Side-chain edits in an antibody Fv directed at 6,7-dimethyl-8-ribityllumazine synthase

The target, 6,7-dimethyl-8-ribityllumazine synthase, had the sequence: MVLMVNLGFVIAEFNRDITYMMEKVAEEHAEFLGATVKYKIVVPGVFDMPLAVKKLLEKDDVDAVVTIGCVIEGETEHDEIVVHNAARKIADLALQYDKPVTLGISGPGMTRLQAQERVDYGKRAVEAAVKMVKRLKALEE

The starting Fv had the heavy and light chain sequences: VH: QVQLVQSGAEVKKPGSSVKVSCKASGYTFNEYIISWVRQAPGQGLEWIGGINVKLDVTNYNAKFQGRVTITVDKSTTTAYMELSSLRSEDTAVYFCARYIFSITIDGMDVWGQGTTVTVSS VL: DIQMTQSPSSLSASVGDRVTITCKASQSIYSDLAWYQQKPGKAPKFLIYAASSLQSGVPDRFSGSGSGTDFTLTISSLQPEDFATYFCQQQDSYPLTFGQGTKLEIK

Co-folded model of the target and the binder:
């Protein structure tokens, strides 16, 4: 049996020059693993991710959702609070829909240079999503 | 019968490149990953990288990034690994392997016979 | 990168002996571990996947166990064809990594 994992991507437009690179690296790794990026939604920022994540989790042909975002220190007031609130809501959605959602979000509290050096966070989030799908399916057997 | 047959031994000078071929037969070439692994004399196994044949997408061990290129020719069901800027430390046996990645089975289930690459002055 | 450490590095045993080889991962790899057998001058042969599942055609005297960080390969009654080097390999994350090998010698 050949493993077939269908992913949804939720990508933040904020700091798009960085999130574009993260997206490209993540998608390439998904393809290497034999996973399909079925849907992509671009949202304004990390705070806006939970609704898009919910919509993708509702789809029967989505096995997991990968979030891709970048939050640089000082660009928004209380950027730590914004990221924490989004991450908490995303975790709740994963439990509600019984599907993995992984965080490819650089920040909060990063300089622009630090964020540019971590474009592989998207790749690592894809790897984690595929692993979770495999492990959850193995439990059902 | 599933089989991977590699090109013959190579003797190379430092600074040059080597390209090793891996001819696949007996299975649907496009449905698997081909991985490359090397073994220096008396040493263990080291993963170099791999290629998703269907999508022509590679993943390299960072140790080799910039020196290695893995490609495929789907019409001849042949994979290639090219290693450039060779040093004496690159002396090893180079293997190709078919990698199964599924819900139940993960592993390199079929291996080529190996290609000895010797790098010396 | 996940480091894989095998013990012992080498071991001598007689035909009929029970042999245990261990493999330790530097972080949890769940059950994403394979075992390979390699004879001198030959390519590795796939033995075990998912820590404990035997590949088709592998004799019942081979077994694997463990999860998390600690894994074992057991040969219940050593045969002459089992003298080889054994490698574990983690498949949890990239880059894929191997243990340094355990050489099993006669006597």
């Amino acid at each position: 049996m050949v493993l077939m994992v269908n992913l949804g991507f939720v990508i933040a437009e904020f700091n798009r020059d960085i999130t574009y690179m993260m997206e490209k690296v993540a998608e390439e790794h998904a393809e290497f693993l034999g996973a399909t990026v079925k849907y992509k939604i671009v949202v304004p920022g990390v705070f806006d991710m939970p609704l898009a994540v919910k919509k993708l989790l509702e789809k029967d042909d989505v096995d997991a959702v990968v979030t891709i975002g970048c939050v640089i220190e000082g660009e928004t007031e209380h950027d730590e609070i914004v990221v924490h609130n989004a991450a908490r809501k995303i975790a709740d959605l994963a439990l509600q829909y019984d599907k993995p959602v992984t965080l490819g979000i650089s920040g909060p509290g990063m300089t622009r240079l630090q964020a540019q050096e971590r474009v592989d966070y998207g790749k690592r989030a894809v790897e984690a999503a595929v692993k979770m799908v495999k492990r959850l399916k193995a439990l059902e057997e | 019968q599933v089989q991977l047959v590699q090109s013959g031994a190579e003797v190379k000078k430092p600074g040059s490149s080597v390209k090793v071929s891996c001819k696949a037969s007996g299975y649907t070439f496009n449905e698997y990953i081909i991985s490359w692994v090397r073994q220096a004399p008396g040493q263990g196994l080291e993963w170099i990288g791999g290629i998703n044949v269907k999508l022509d997408v590679t993943n390299y061990n960072a140790k080799f990034q910039g020196r290695v290129t893995i490609t495929v020719d789907k019409s001849t069901t042949t994979a290639y690994m090219e290693l450039s800027s060779l040093r004496s430390e690159d002396t090893a046996v180079y293997f190709c392997a078919r990698y199964i990645f599924s819900i139940t089975i993960d592993g390199m289930d079929v291996w080529g016979q190996g290609t000895t690459v010797t790098v010396s002055s | 990168d996940i480091q894989m450490t095998q013990s012992p590095s080498s071991l001598s045993a007689s035909v009929g002996d029970r042999v245990t080889i261990t493999c330790k991962a530097s972080q949890s790899i769940y059950s994403d571990l394979a075992w390979y057998q390699q004879k001198p001058g030959k390519a590795p042969k796939f033995l075990i996947y998912a820590a404990s599942s035997l590949q088709s055609g592998v004799p019942d005297r081979f077994s694997g166990s463990g999860s998390g960080t600690d894994f074992t390969l057991t040969i219940s009654s050593l045969q002459p064809e089992d003298f080889a080097t054994y490698f574990c390999q983690q498949q949890d994350s990239y880059p894929l990594t191997f243990g340094q090998g355990t050489k099993l010698e006669i006597k």

All structures and binding outcomes described here were computed, and none was measured. Numbering is sequential along each chain, and binder residues are labelled heavy or light.

The site was largely helical. One part, around target Phe32 and Leu33, was hydrophobic, and heavy Ile33, Asn52 and Val57 and light Tyr94 gathered there. The other was basic, with target Lys131, Lys134 and Arg135 facing the binder's aspartates. The starting Fv served as the first reference, the best design so far, on which edits were made and against which they were judged.

(1) When the binder underwent heavy Tyr99Glu, its complex with the target was predicted to form more readily. This CDR-H3 tyrosine had made no steady target contact, and the glutamate only grazed target Met1. Nearby, heavy Ile103 gained contact with target Glu141 while heavy Phe101 lost its packing against target Leu3, so the benefit may have come indirectly, through the seating of the loop. This design became the reference.

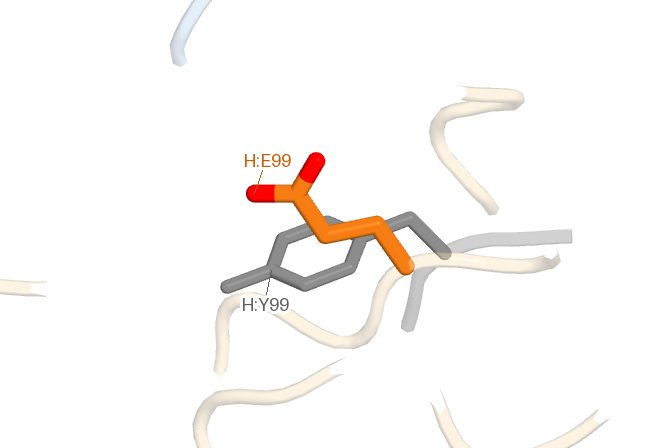
Heavy Tyr99Glu is shown with the old side chain gray and the new one orange; target residues, blue in other close-ups, lie too far away to be drawn. Each close-up shows one of several predicted models, with close polar atoms joined by dashes; the text counts only contacts that most of the models share.

(2) With heavy Leu55Trp in place, the binder roughly matched the reference in predicted binding. Both side chains rested against target Glu31, and the larger ring found no additional partner for CDR-H2. The edit was not kept.

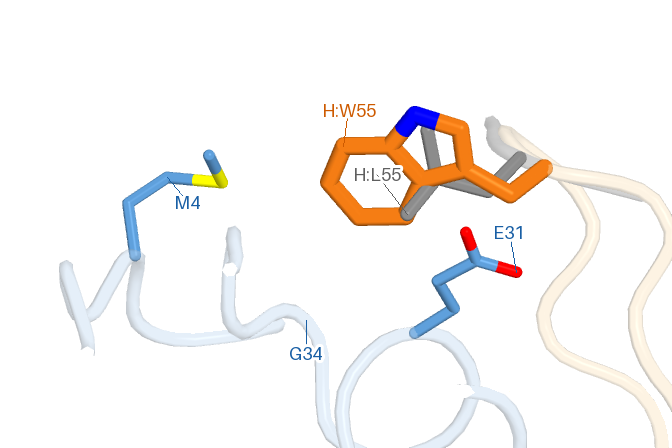
Heavy Leu55Trp is shown with target Met4, Glu31 and Gly34.

(3) The variant carrying heavy Tyr32Phe and Val57Tyr was expected to bind less tightly than the reference. Heavy position 32, in CDR-H1, loosened its contact with target Met1. In CDR-H2, valine had touched target Glu28, Glu31 and Phe32, whereas tyrosine missed Glu28, perhaps because its ring fitted the helix surface less well. This design alone could not separate the edits, and both were dropped.

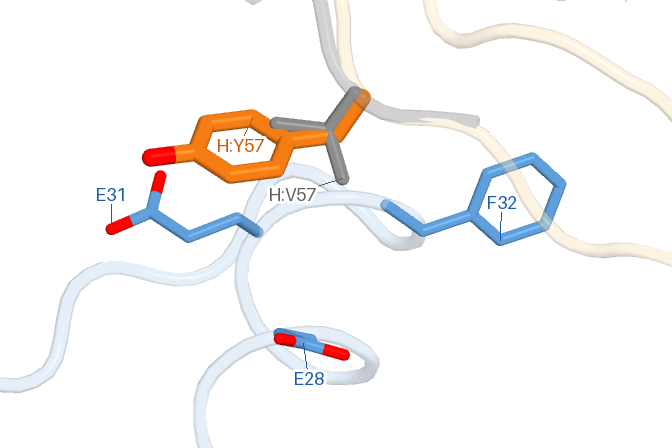
Heavy Val57Tyr is shown with target Glu28, Glu31 and Phe32.

(4) For heavy Leu55Pro with light Gln91Ser, modelled binding surpassed that of the reference. Proline touched target Glu31 more lightly than leucine had, while the CDR-L3 serine made a backbone hydrogen bond to target Lys131, where glutamine had lacked a steady partner. That lysine also met heavy Phe101 and exchanged its salt bridge with light Asp92 for one with heavy Asp106, and heavy Asn59 gained a hydrogen bond to target Lys123. Better enclosure of target Lys131 was a plausible cause, although neither edit was tested alone. Both entered the reference.

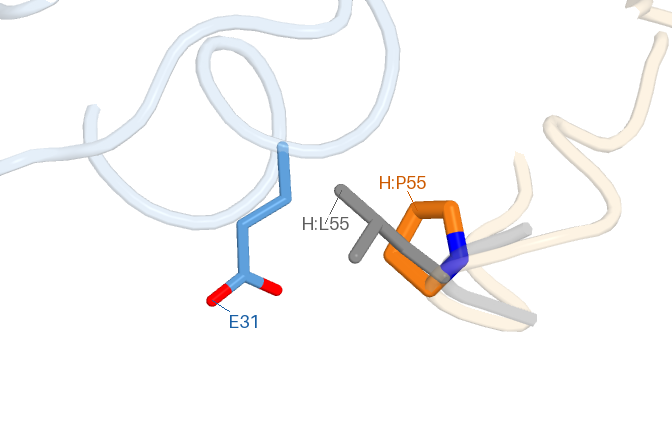
Heavy Leu55Pro is shown with target Glu31.

(5) When heavy Ser102Gly and light Tyr30Gln were introduced, predicted binding stayed about the same. Glycine preserved the backbone hydrogen bond to target Lys134, which needed no serine side chain. The CDR-L1 glutamine lay against target Arg135, as tyrosine had, and added a hydrogen bond to it, while heavy Phe101 lost contact with target Lys131. Neither edit was retained.

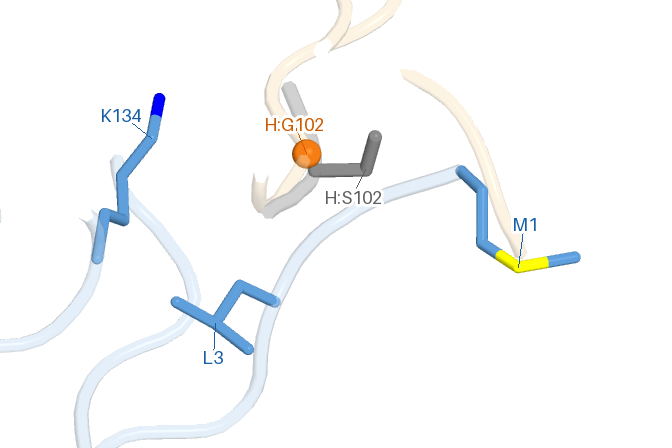
Heavy Ser102Gly is shown with target Met1, Leu3 and Lys134.

(6) Within the heavy chain, Tyr32Phe alone left computed affinity essentially unaltered. Either ring lay against target Met1, so the hydroxyl appeared dispensable. This pointed to heavy Val57Tyr as the likelier liability in design 3, although the reference had since changed. Tyrosine was kept.

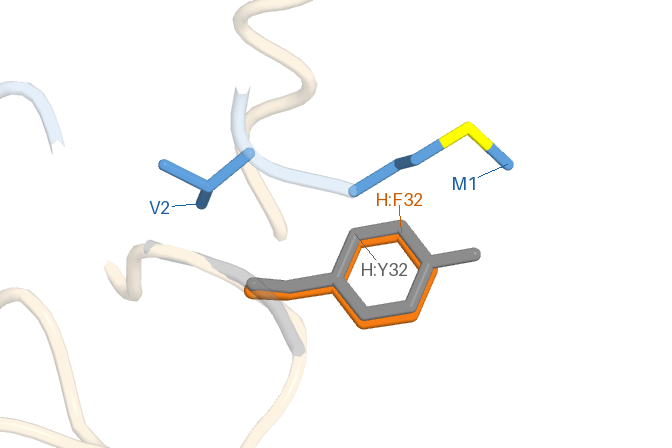
Heavy Tyr32Phe is shown with target Met1 and Val2.

(7) After heavy Asn52Gly, the complex was predicted to form far less readily. The CDR-H2 asparagine had hydrogen-bonded to the backbone of target Glu31 and Phe32 and rested against the latter; glycine kept only a trace of that contact. Heavy Glu31 and Ile33 also lost their hold on target Val2, and heavy Phe101 its backbone bond with target Met1. The amide thus seemed to anchor a region extending to the target's N-terminus, and the edit was rejected.

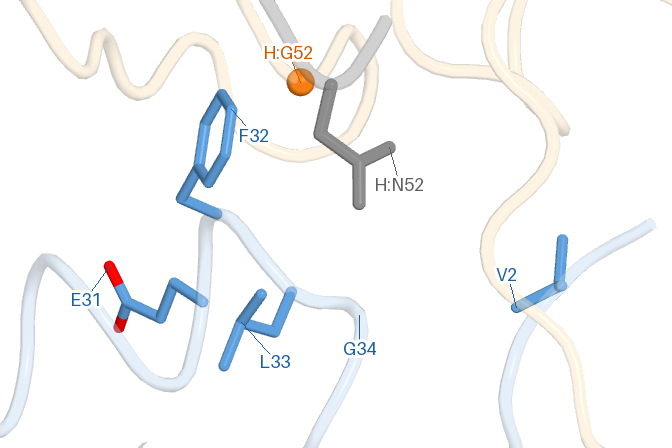
Heavy Asn52Gly is shown with target Val2, Glu31, Phe32, Leu33 and Gly34.

(8) With heavy Gly50Asp and Ile103Ala in place, the binder fell far below the reference in predicted binding. The glycine had just reached target Phe32, and the isoleucine had covered target Leu3, Lys137 and Ala138. The variant could not be placed reliably on the target, so its contacts were unknown. A charge beside an aromatic ring or the loss of hydrophobic surface might have been responsible. Both edits were discarded.

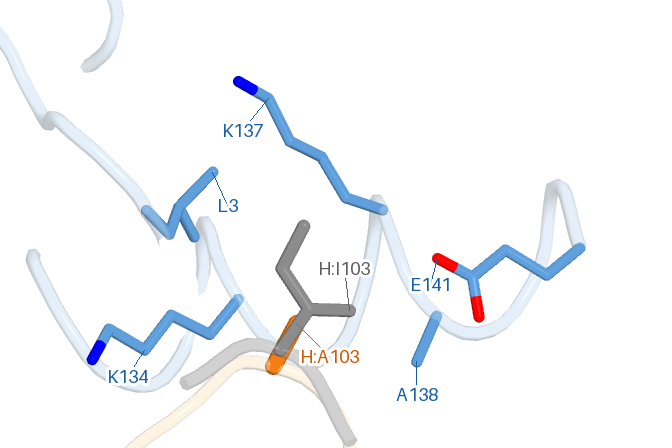
Heavy Ile103Ala is shown with target Leu3, Lys134, Lys137, Ala138 and Glu141.

(9) The variant with heavy Ser102Met and light Ser93His was expected to bind about as tightly as the reference. Methionine kept the backbone bond to target Lys134 and added packing against target Met1, Val2 and Leu3, while histidine turned a marginal contact with target Glu127 into a hydrogen bond. However, target Lys131 left heavy Phe101, heavy Asp106 and light Asp32 for light Asp92, possibly offsetting these gains. The reference stood.

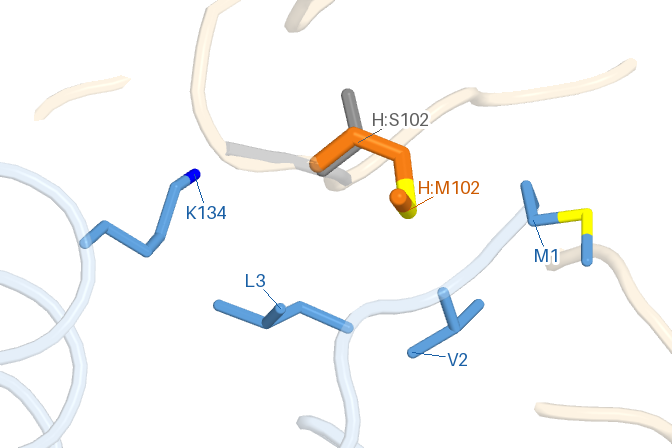
Heavy Ser102Met is shown with target Met1, Val2, Leu3 and Lys134.

(10) For heavy Ile51Met with Ile100Thr, modelled binding fell short of the reference. Heavy position 51 still only brushed target Phe32, and the smaller, polar threonine gave up a faint contact with target Met1. Heavy Val57 also parted from target Glu28, and heavy Phe101 from target Lys131. One or both isoleucines may therefore have supported the contacting loops, and both were kept.

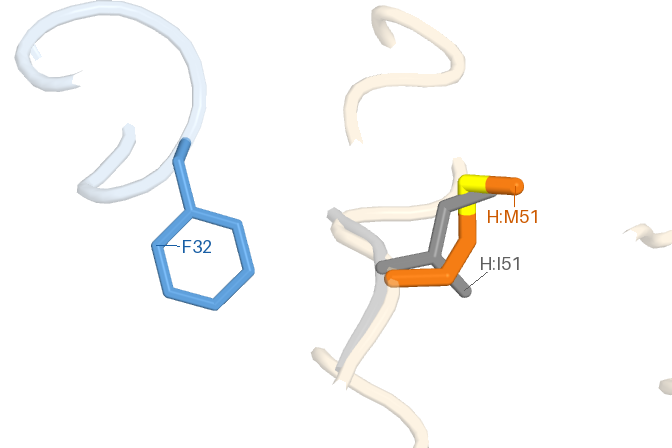
Heavy Ile51Met is shown with target Phe32.

(11) When light Tyr30Gln was introduced alone, predicted binding remained about level. As in design 5, glutamine preserved the packing against target Arg135 and added a hydrogen bond, while heavy Phe101 lost target Lys131. The new bond may have merely replaced one to water. The comparison also suggested that heavy Ser102Gly had been neutral. The edit was not adopted.

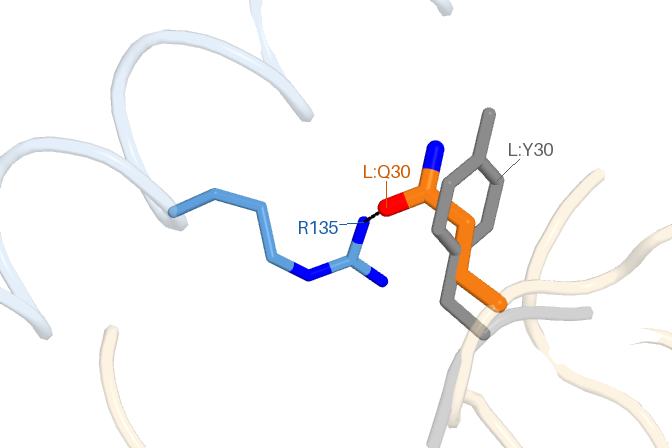
Light Tyr30Gln is shown with target Arg135.

(12) Within the light chain, Tyr94Asn greatly decreased computed affinity. The CDR-L3 tyrosine had nestled against target His29, Phe32 and Leu33. Asparagine lost this packing, although it kept the backbone bond to target Glu127 and made further contact with that residue, including a hydrogen bond. Polar contact apparently could not replace aromatic cover of the hydrophobic patch, and the edit was rejected.

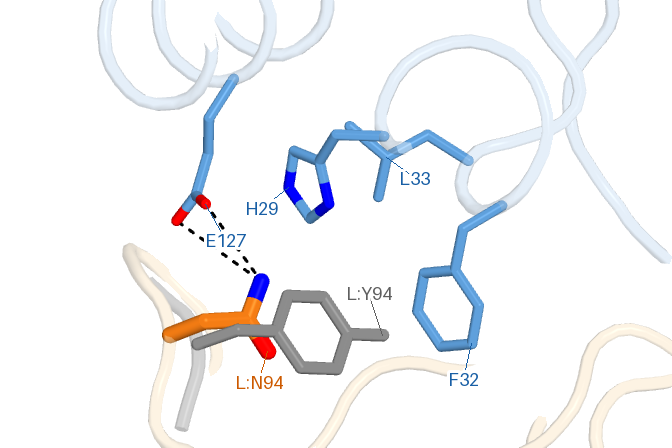
Light Tyr94Asn is shown with target His29, Phe32, Leu33 and Glu127.

(13) When the binder underwent heavy Asp106Glu, the complex was predicted to form more readily. Both acids made salt bridges from CDR-H3 to target Lys131 and Lys134, but glutamate also lay against Lys134. Its extra methylene probably allowed closer packing without sacrificing the charge pairing. This design became the reference.

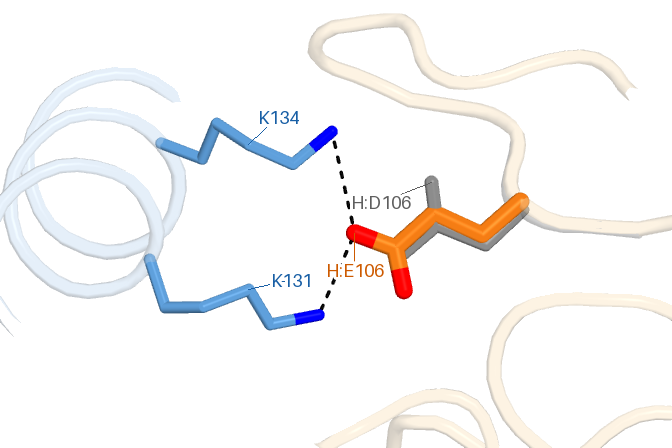
Heavy Asp106Glu is shown with target Lys131 and Lys134.

(14) With heavy Ile33Ala and Phe101Leu in place, the binder was predicted to perform far worse than the reference. Isoleucine had bridged target Val2 and Phe32, whereas alanine held neither. Phenylalanine had sat among target Leu33, Val130, Lys131 and Lys134, with backbone bonds to target Met1 and Leu3; leucine merely skimmed target Met1 and Phe32. Heavy Glu31 also lost its backbone bond with target Val2. The smaller side chains probably left the centre of the interface underfilled, although their separate effects were unresolved. Neither was kept.

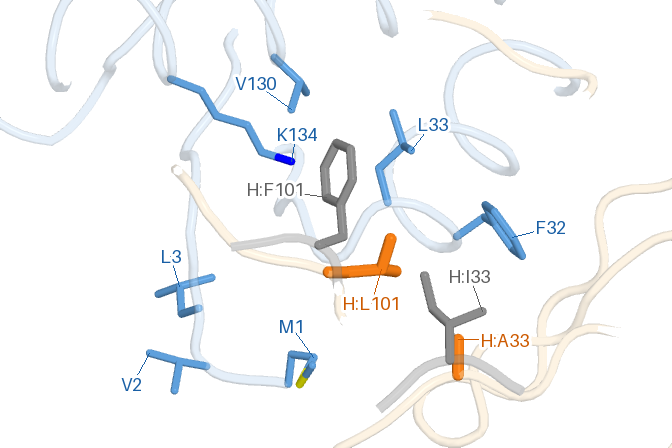
Heavy Phe101Leu and Ile33Ala are shown with target Met1, Val2, Leu3, Phe32, Leu33, Val130 and Lys134.

(15) The heavy Ile100Trp variant was expected to bind less tightly than the reference. Tryptophan made fuller contact with target Met1 than isoleucine had, but heavy Ile33 lost target Val2. Together with design 10, this suggested that fit within the loop mattered more here than direct contact. Isoleucine was retained.

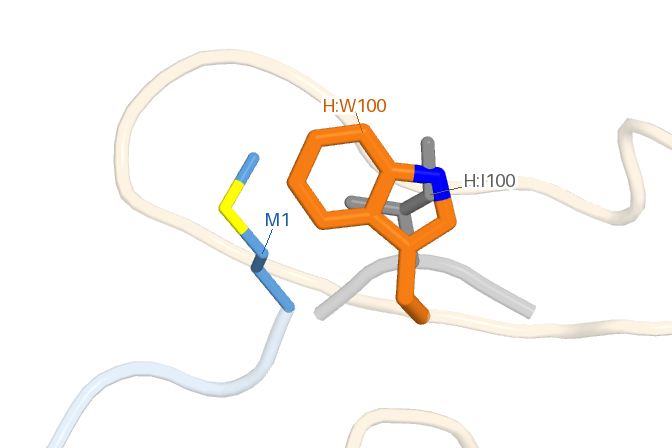
Heavy Ile100Trp is shown with target Met1.

(16) For light Asp92Glu, modelled binding paralleled that of the reference. Either acid formed a salt bridge with target Arg135. Light Ser93 gained hydrogen bonds to target Arg124 and Glu127, while heavy Pro55 lost contact with target Glu31. Side-chain length seemed to matter little between these acids, and the edit was not carried forward.

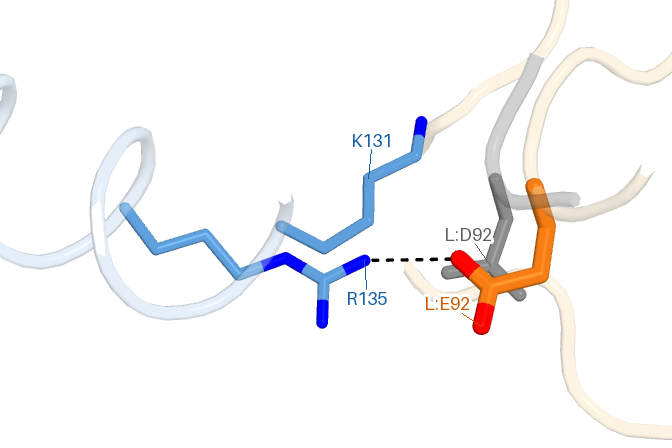
Light Asp92Glu is shown with target Lys131 and Arg135.

The best overall was design 13, which combined heavy Leu55Pro, Tyr99Glu and Asp106Glu with light Gln91Ser. Its predicted binding was far better than that of the starting Fv, and its interface was modelled with confidence.

Its sequences were: VH: QVQLVQSGAEVKKPGSSVKVSCKASGYTFNEYIISWVRQAPGQGLEWIGGINVKPDVTNYNAKFQGRVTITVDKSTTTAYMELSSLRSEDTAVYFCAREIFSITIEGMDVWGQGTTVTVSS VL: DIQMTQSPSSLSASVGDRVTITCKASQSIYSDLAWYQQKPGKAPKFLIYAASSLQSGVPDRFSGSGSGTDFTLTISSLQPEDFATYFCQQSDSYPLTFGQGTKLEIK

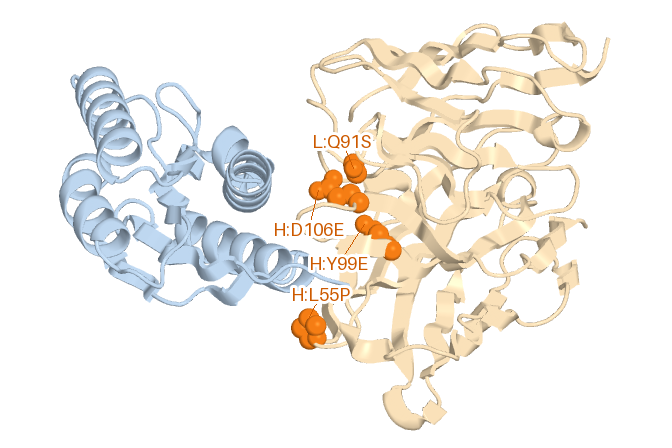
The final complex is shown with the target pale blue, the binder pale orange and the side chains that differ from the start as orange spheres.

Taken together, the predictions favored hydrophobic cover of the target's Phe32 and Leu33 patch beside acidic partners for its basic helix. The patch was best served by an aromatic ring at light 94 and a backbone-binding amide at heavy 52, with support from paired edits for isoleucine at heavy 33, phenylalanine at heavy 101 and a compact valine at heavy 57. Target Lys131, Lys134 and Arg135 were matched by acids at heavy 106 and light 32 and 92, with the longer glutamate preferred at heavy 106. Glutamate at heavy 99 was also favored, as was the combination of heavy Pro55 and light Ser91.

The predictions disfavored stripping the side chain from heavy 52 or the ring from light 94, shrinking heavy 33 and 101 together, placing tryptophan at heavy 100, and combining a charge at heavy 50 with a shortened heavy 103. Heavy 32 and 102 and light 30 and 93 tolerated the substitutions tried, but added contacts at such positions brought no clear predicted gain.